# Mutating an antibody Fv against an acyl carrier protein

The starting design is an antibody Fv that the model cannot place with confidence on its target, an acyl carrier protein from Actinomycetes. Nobody has measured binding here: every structure and outcome comes from structure prediction.

Target: MQDTKFTLDDLRRVLVEGAGADEGVDLAGDILDVEFDDLGYDSIALLETASRISRESGVPLDDTVASAKTPRELLALINGG

Starting design: VH: QVQLVQSGAEVKKPGSSVKVSCKASGGTFRRFIISWVRQAPGQGLEWMGWIRAIYGSLNYAQKFQGRVIITADESSNTAYMELNSLKSEDTAVYYCAKITPVTKKGDPSNTVAVIPIWGQGTMVTVSS VL: DIVLTQTPLSLPVSLGDQASISCRSSQSYVSSSGNSRLHWYLQKPGQSPKLLIYKVSNRLSGVPDRFSGSGSGTDFTLKISRVEAEDLGVYFCSQGLSNPRYTFGAGTKLELK

Co-folded model of the target and the binder:
């Protein structure tokens, strides 16, 4: 049915490894519907993160990932949503 | 603890430019988002724009498009705001401030970016 | 653009009074997560603004519980149950944007009668 999905935990790891995390944010919690702007990630940070995600997941991602406002939206784009 | 220290007051003539500096200490400057806000005497707060130091990504308020230049220098942990073609209406205190996510402990879904850390302000006076 | 209208612009009080400050936005604005990004700041004379309340009703750590925020849609209120001398100054509402634009109200000056 479904082989592999890029998970929220995968996204947390990539965000930390790439752009890092502001000390005021708890990425380990329920952030699925928190906007990236509120987590401290702008569109350019998301493009950098998308390059890393594309290499790891094997899913070709383009500039439209920068329009994702939340982790839920980004995960939907990654997983063919 | 993060602190923002701004350059000193300036007196300028109309038509000239001003460049205000904002030096950060504490934290990791390259990951900061620095916002610029001004306040004319006896008036409210007016957002001008922001920059994220690590990527140089930025956004300007529409009112200031074409007149404001915001930059960041990672080697000196300093952000700059330059305002060109000054008018008497640009007389104000100019603040830099750090945009910071705020999370209620135990409730990360309630995270929001706010502006809790402000520089001391830089008075810019434009007089003919 | 979103305009924040604060009323009153000046609010004379006696110490111990209850105070109520209104902020009305020109448009209903809600983040993707359904939350209003409406915040309250206090600026005391000669100081930079200080955050008091974020996301309508959340007090920042260290803010006394006599401060409360409420509202939804376009209408928001900051209340002070018993005004103290340290509460005097100018209160601003602010709306943070989903694509890094910020709007501030014109301010409400809380001052002694």

Numbering runs sequentially along each chain. Binder residues are marked VH or VL, and unmarked residues belong to the target. The parent is the best design so far.

## 1. VH P108→Y

With VH P108→Y in CDR-H3, the design ranks lower than the parent. Tyrosine adds an aromatic ring and frees the backbone, but neither version docks reliably, so contacts cannot explain the drop.

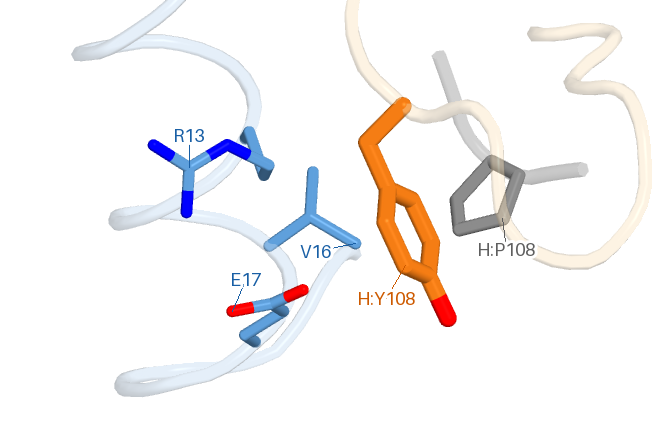
VH P108→Y near R13, V16 and E17, with the old binder overlaid on the new pose (old side chain gray, new orange, target blue). Only one of the repeated predictions is pictured each time, with dashes for its possible hydrogen bonds; the text counts only contacts that most of the models share.

## 2. VH R31→W/P101→V

Predicted binding is weaker with VH R31→W/P101→V, in CDR-H1 and CDR-H3. The pair removes a positive charge and a rigid proline. The pose remains uncertain, and neither mutation can be singled out.

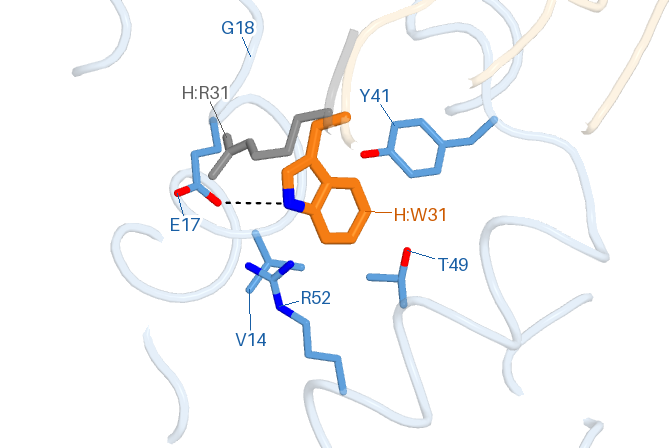
VH R31→W near E17, G18 and Y41, with the old binder overlaid on the new pose.

## 3. VL S32→E/R37→G

The CDR-L1 pair VL S32→E/R37→G ranks lower. Both mutations make the loop more negative, plausibly a poor match for an acidic target, though there is no dependable pose to check this against.

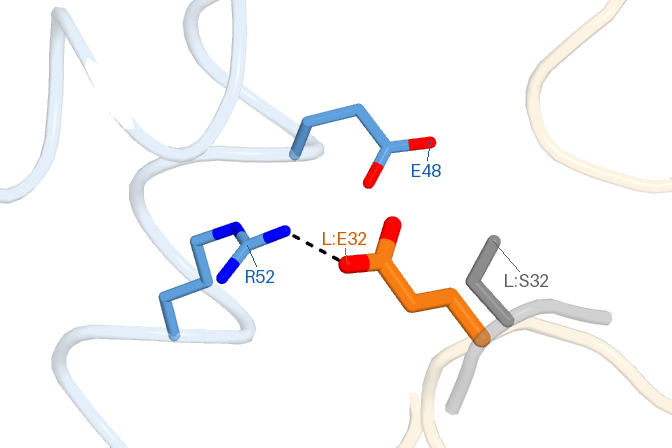
VL S32→E near E48 and R52, with the old binder overlaid on the new pose.

## 4. VH S57→N / VL P100→F

The modelled interface improves with VH S57→N in CDR-H2 and VL P100→F in CDR-L3, and this becomes the parent. The Fv now settles into a defined position. VH N57 hydrogen-bonds to D42 and touches I44, while VL F100 lies across D37, G40, Y41 and D42. Glycine's lack of a side chain probably leaves room for the ring, but this design cannot apportion the credit.

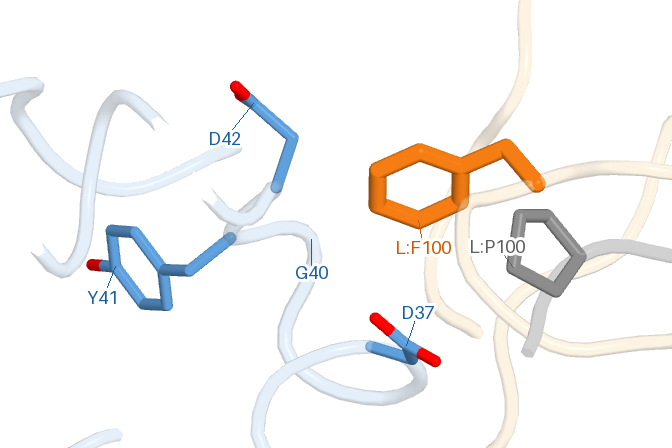
VL P100→F with D37, G40, Y41 and D42.

## 5. VH V112→T

VH V112→T in CDR-H3 gives stronger predicted binding and is carried forward. Valine only rests against D38. Threonine, nearly the same shape, keeps that contact and adds a hydrogen bond, which likely suits the carboxylate better than a methyl group does. Elsewhere, VH R31 gains a bond to the G18 backbone, and the VH A113 backbone loses one to D38.

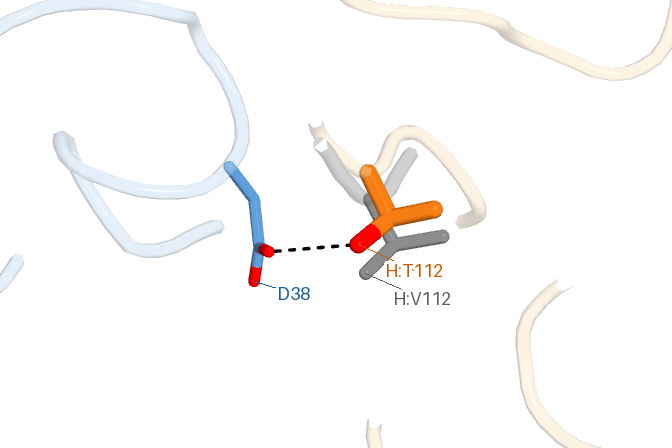
VH V112→T beside D38.

## 6. VH W50→Y/P101→T

VH W50→Y/P101→T, in CDR-H2 and CDR-H3, ranks far lower. In the parent, VH W50 leans on D42 and VH P101 nestles against D22, V25 and L39. Both replacements are more polar, and the model can no longer place the Fv. Lost packing at either site could be responsible.

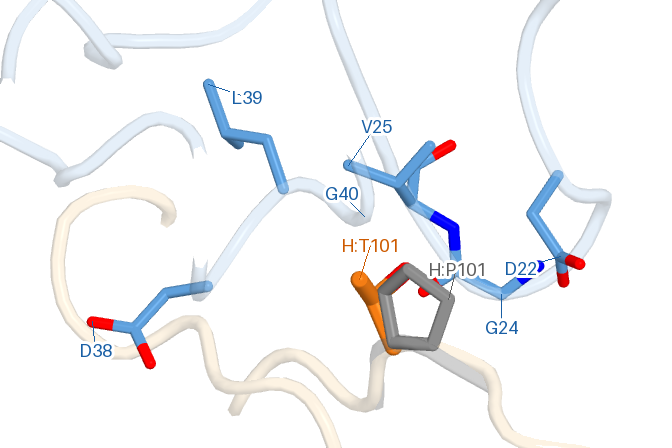
VH P101→T overlaid on the parent's pose, near D22, V25 and L39.

## 7. VL F100→Y

Predicted binding weakens with VL F100→Y. Tyrosine still covers D37, G40 and D42, but trades packing against Y41 for hydrogen bonds to the D37 and Y41 backbones. The VH A113 backbone also switches its bond from the backbone of D38 to the side chain. Accommodating the hydroxyl may cost more than the new bonds return.

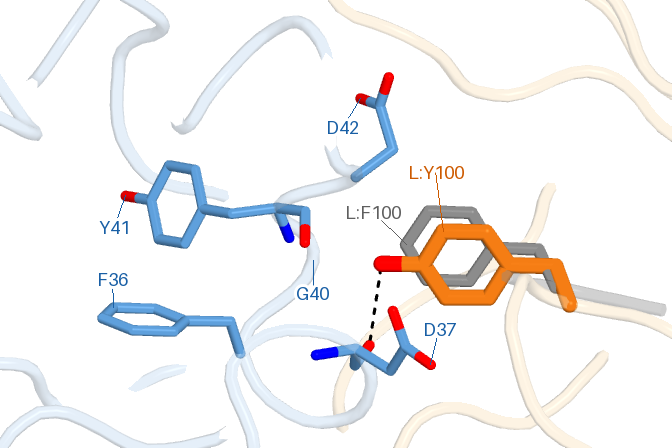
VL F100→Y with D37, G40, Y41 and D42.

## 8. VH A113→N

The modelled interface deteriorates with VH A113→N in CDR-H3. Alanine touches D38 and bonds to it backbone to backbone. With asparagine, that bond shifts to the D38 side chain, a bond to the D37 backbone appears, and VH T100 gains one to D22. The original backbone pairing, which a small residue permits, may matter more than these additions.

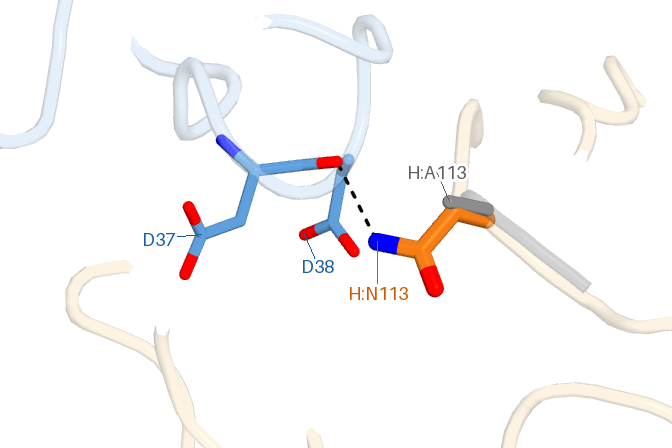
VH A113→N beside D37 and D38.

## 9. VH I33→E

VH I33→E in CDR-H1 makes predicted binding much weaker. Isoleucine only grazes G40, whereas glutamate brings a negative charge close to D22, and VH R31 loses its bond to the G18 backbone. Repulsion is the likely cause: even a position with little contact can be sensitive to charge.

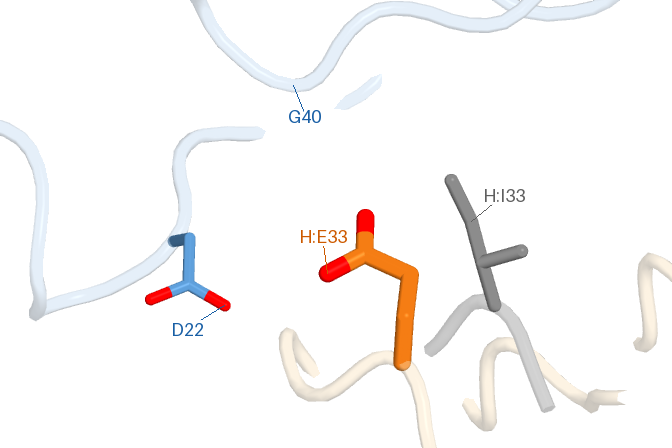
VH I33→E with D22 and G40.

## 10. VH I99→V / VL R37→N

Combining VH I99→V in CDR-H3 with VL R37→N in CDR-L1 ranks far lower. The docking becomes unreliable. In the parent, VH I99 hardly reaches D22, while VL R37 forms salt bridges with E35 and D38. Losing the arginine is the likelier cause, though it is not tested alone.

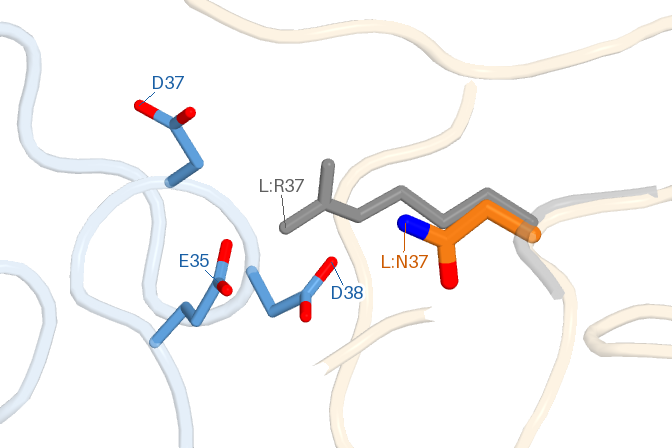
VL R37→N overlaid on the parent's pose, near E35, D37 and D38.

## 11. VL F100→V

With VL F100→V, the modelled interface deteriorates sharply. No trustworthy pose remains. Valine is hydrophobic too, but it is short and branches close to the backbone, so it probably cannot reach the surface around D37 and G40 that phenylalanine covers.

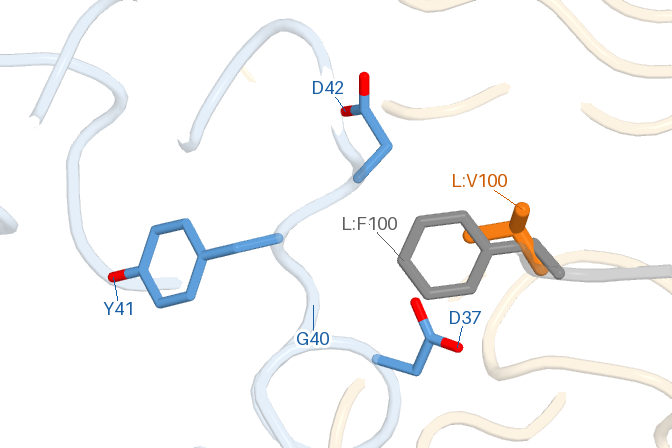
VL F100→V overlaid on the parent's pose, near D37, G40, Y41 and D42.

## 12. VH P101→T

VH P101→T, this time alone, ranks far lower. Threonine keeps touching V25 and L39 and bonds to the V25 backbone, but gives up proline's contact with D22. VH R31 also loses a bond to the A19 backbone, and VH A113 its packing against D38. Proline may be holding CDR-H3 in shape. This mutation could by itself account for much of the drop in design 6.

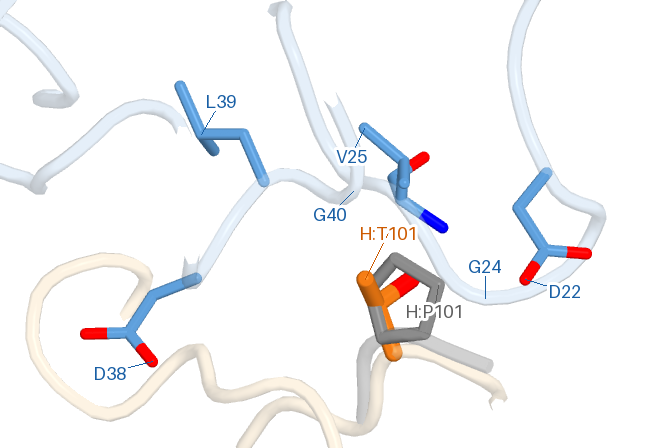
VH P101→T with D22, V25 and L39.

## 13. VL S33→R/F100→L

Predicted binding is stronger with VL S33→R/F100→L, in CDR-L1 and CDR-L3, making this the new parent. Serine only brushes the target's D33 and E35, whereas arginine reaches D33 with packing and a salt bridge. Leucine retains D37 and G40 but lets go of Y41 and D42. VL N99 gains a hydrogen bond to S43, while VH R31 loses its hold on G18 and A19. Either mutation could drive the gain, and VL 100 evidently need not be aromatic.

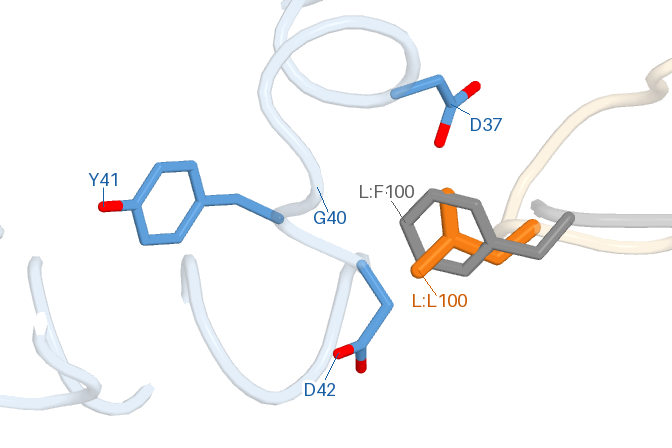
VL F100→L with D37, G40, Y41 and D42.

## 14. VH R31→Y/A113→V

VH R31→Y/A113→V ranks far lower. Tyrosine adds A19 to arginine's contact with G20, and valine presses on D38 where alanine now only skims D37 and D38. However, the salt bridge from VL R33 to the target's D33 disappears. Lost positive charge or extra bulk beside D38 could be to blame.

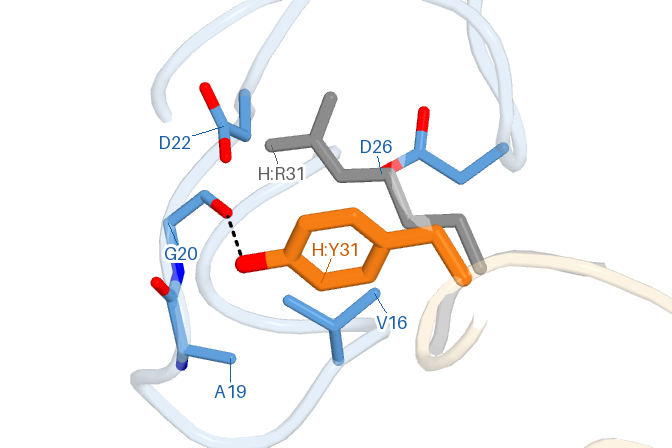
VH R31→Y near A19, G20 and D22, with the old binder overlaid on the new pose.

## 15. VH R52→K

Predicted binding is much weaker with VH R52→K in CDR-H2. Arginine forms a salt bridge with D42 and a hydrogen bond to the G40 backbone. Lysine makes neither and bonds to the A19 backbone instead, while VH Y55 picks up the G18 backbone. The charge is unchanged, so the site probably needs the reach and geometry of the guanidinium group.

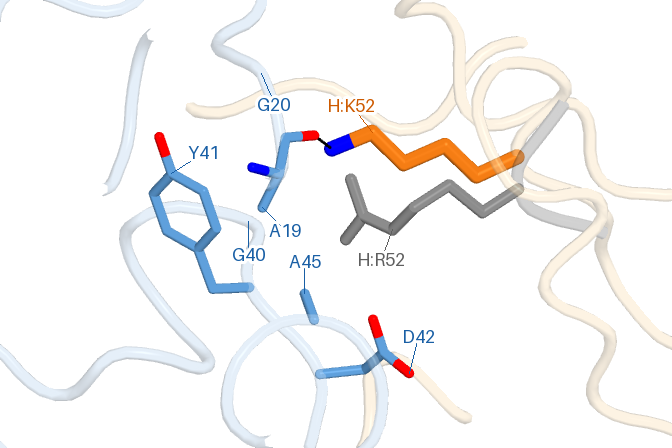
VH R52→K with A19, G40 and D42.

## 16. VL S31→D/N99→I

The modelled interface deteriorates badly with VL S31→D/N99→I, in CDR-L1 and CDR-L3. The Fv loses its defined placement. In the parent, VL N99 bonds through its side chain to both the backbone and side chain of S43, which isoleucine cannot do. Aspartate meanwhile adds negative charge where serine sat at the edge of E35 and D38. Either could hurt.

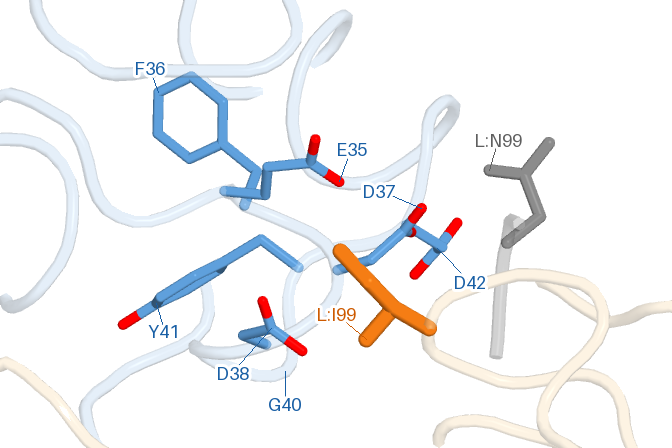
VL N99→I overlaid on the parent's pose, near D37, G40 and D42.

## 17. VH N57→S

VH N57→S, restoring the original serine, ranks higher and is kept. Serine still touches I44 but drops the hydrogen bond to D42. VL N99 and VL L100 now both contact D42, while VL R33 stops packing against the target's D33. The smaller residue may let CDR-L3 settle closer, which also suggests that VL 100 drove the gain in design 4.

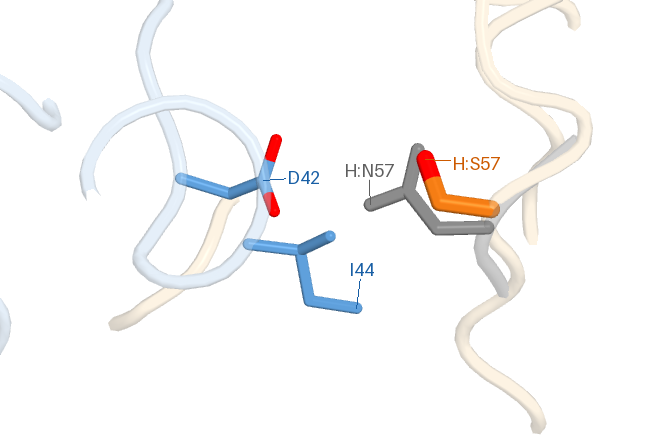
VH N57→S with D42 and I44.

## What the predictions favor

Design 17 is the best overall, with a confidently modelled interface and far stronger predicted binding than the start. It carries VH V112→T and VL S33→R/P100→L.

Final design: VH: QVQLVQSGAEVKKPGSSVKVSCKASGGTFRRFIISWVRQAPGQGLEWMGWIRAIYGSLNYAQKFQGRVIITADESSNTAYMELNSLKSEDTAVYYCAKITPVTKKGDPSNTTAVIPIWGQGTMVTVSS VL: DIVLTQTPLSLPVSLGDQASISCRSSQSYVSSRGNSRLHWYLQKPGQSPKLLIYKVSNRLSGVPDRFSGSGSGTDFTLKISRVEAEDLGVYFCSQGLSNLRYTFGAGTKLELK

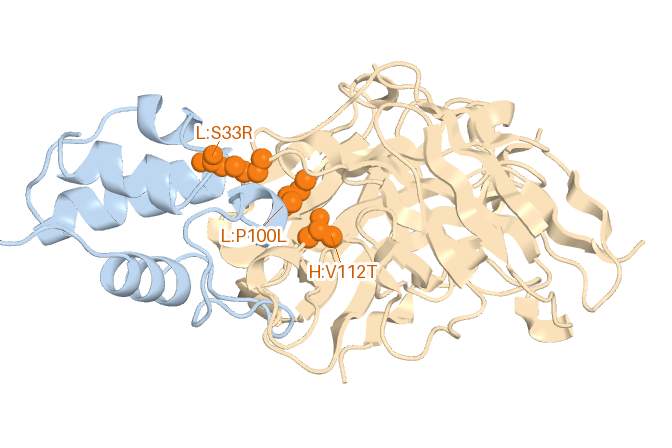
The whole final complex, with the target pale blue, the binder pale orange and side chains that differ from the start as orange spheres.

The predictions favor positive and hydrogen-bonding groups facing the target's acidic residues. Arginine at VH 52 pairs with D42, arginine at VL 37 with E35 and D38, and lysine at VH 98 (never varied) with D22. Threonine at VH 112 bonds to D38, serine at VL 32 to E35, and asparagine at VL 99 to S43. VL R33 is less certain, since it makes no clear contact in the final model.

For packing, they favor leucine or phenylalanine at VL 100 over D37 and G40, and proline at VH 101 against D22, V25 and L39. VH W50 rests on D42, and VH Y55 covers A19, A45 and E48. Small residues do best at VH 57, beside I44, and at VH 113, whose backbone pairs with that of D38.

They disfavor negative charge near the acidic patches, lysine at VH 52, threonine at VH 101, and valine or tyrosine at VL 100. Above all, a new hydrogen bond tends not to pay when it displaces existing packing or backbone pairing.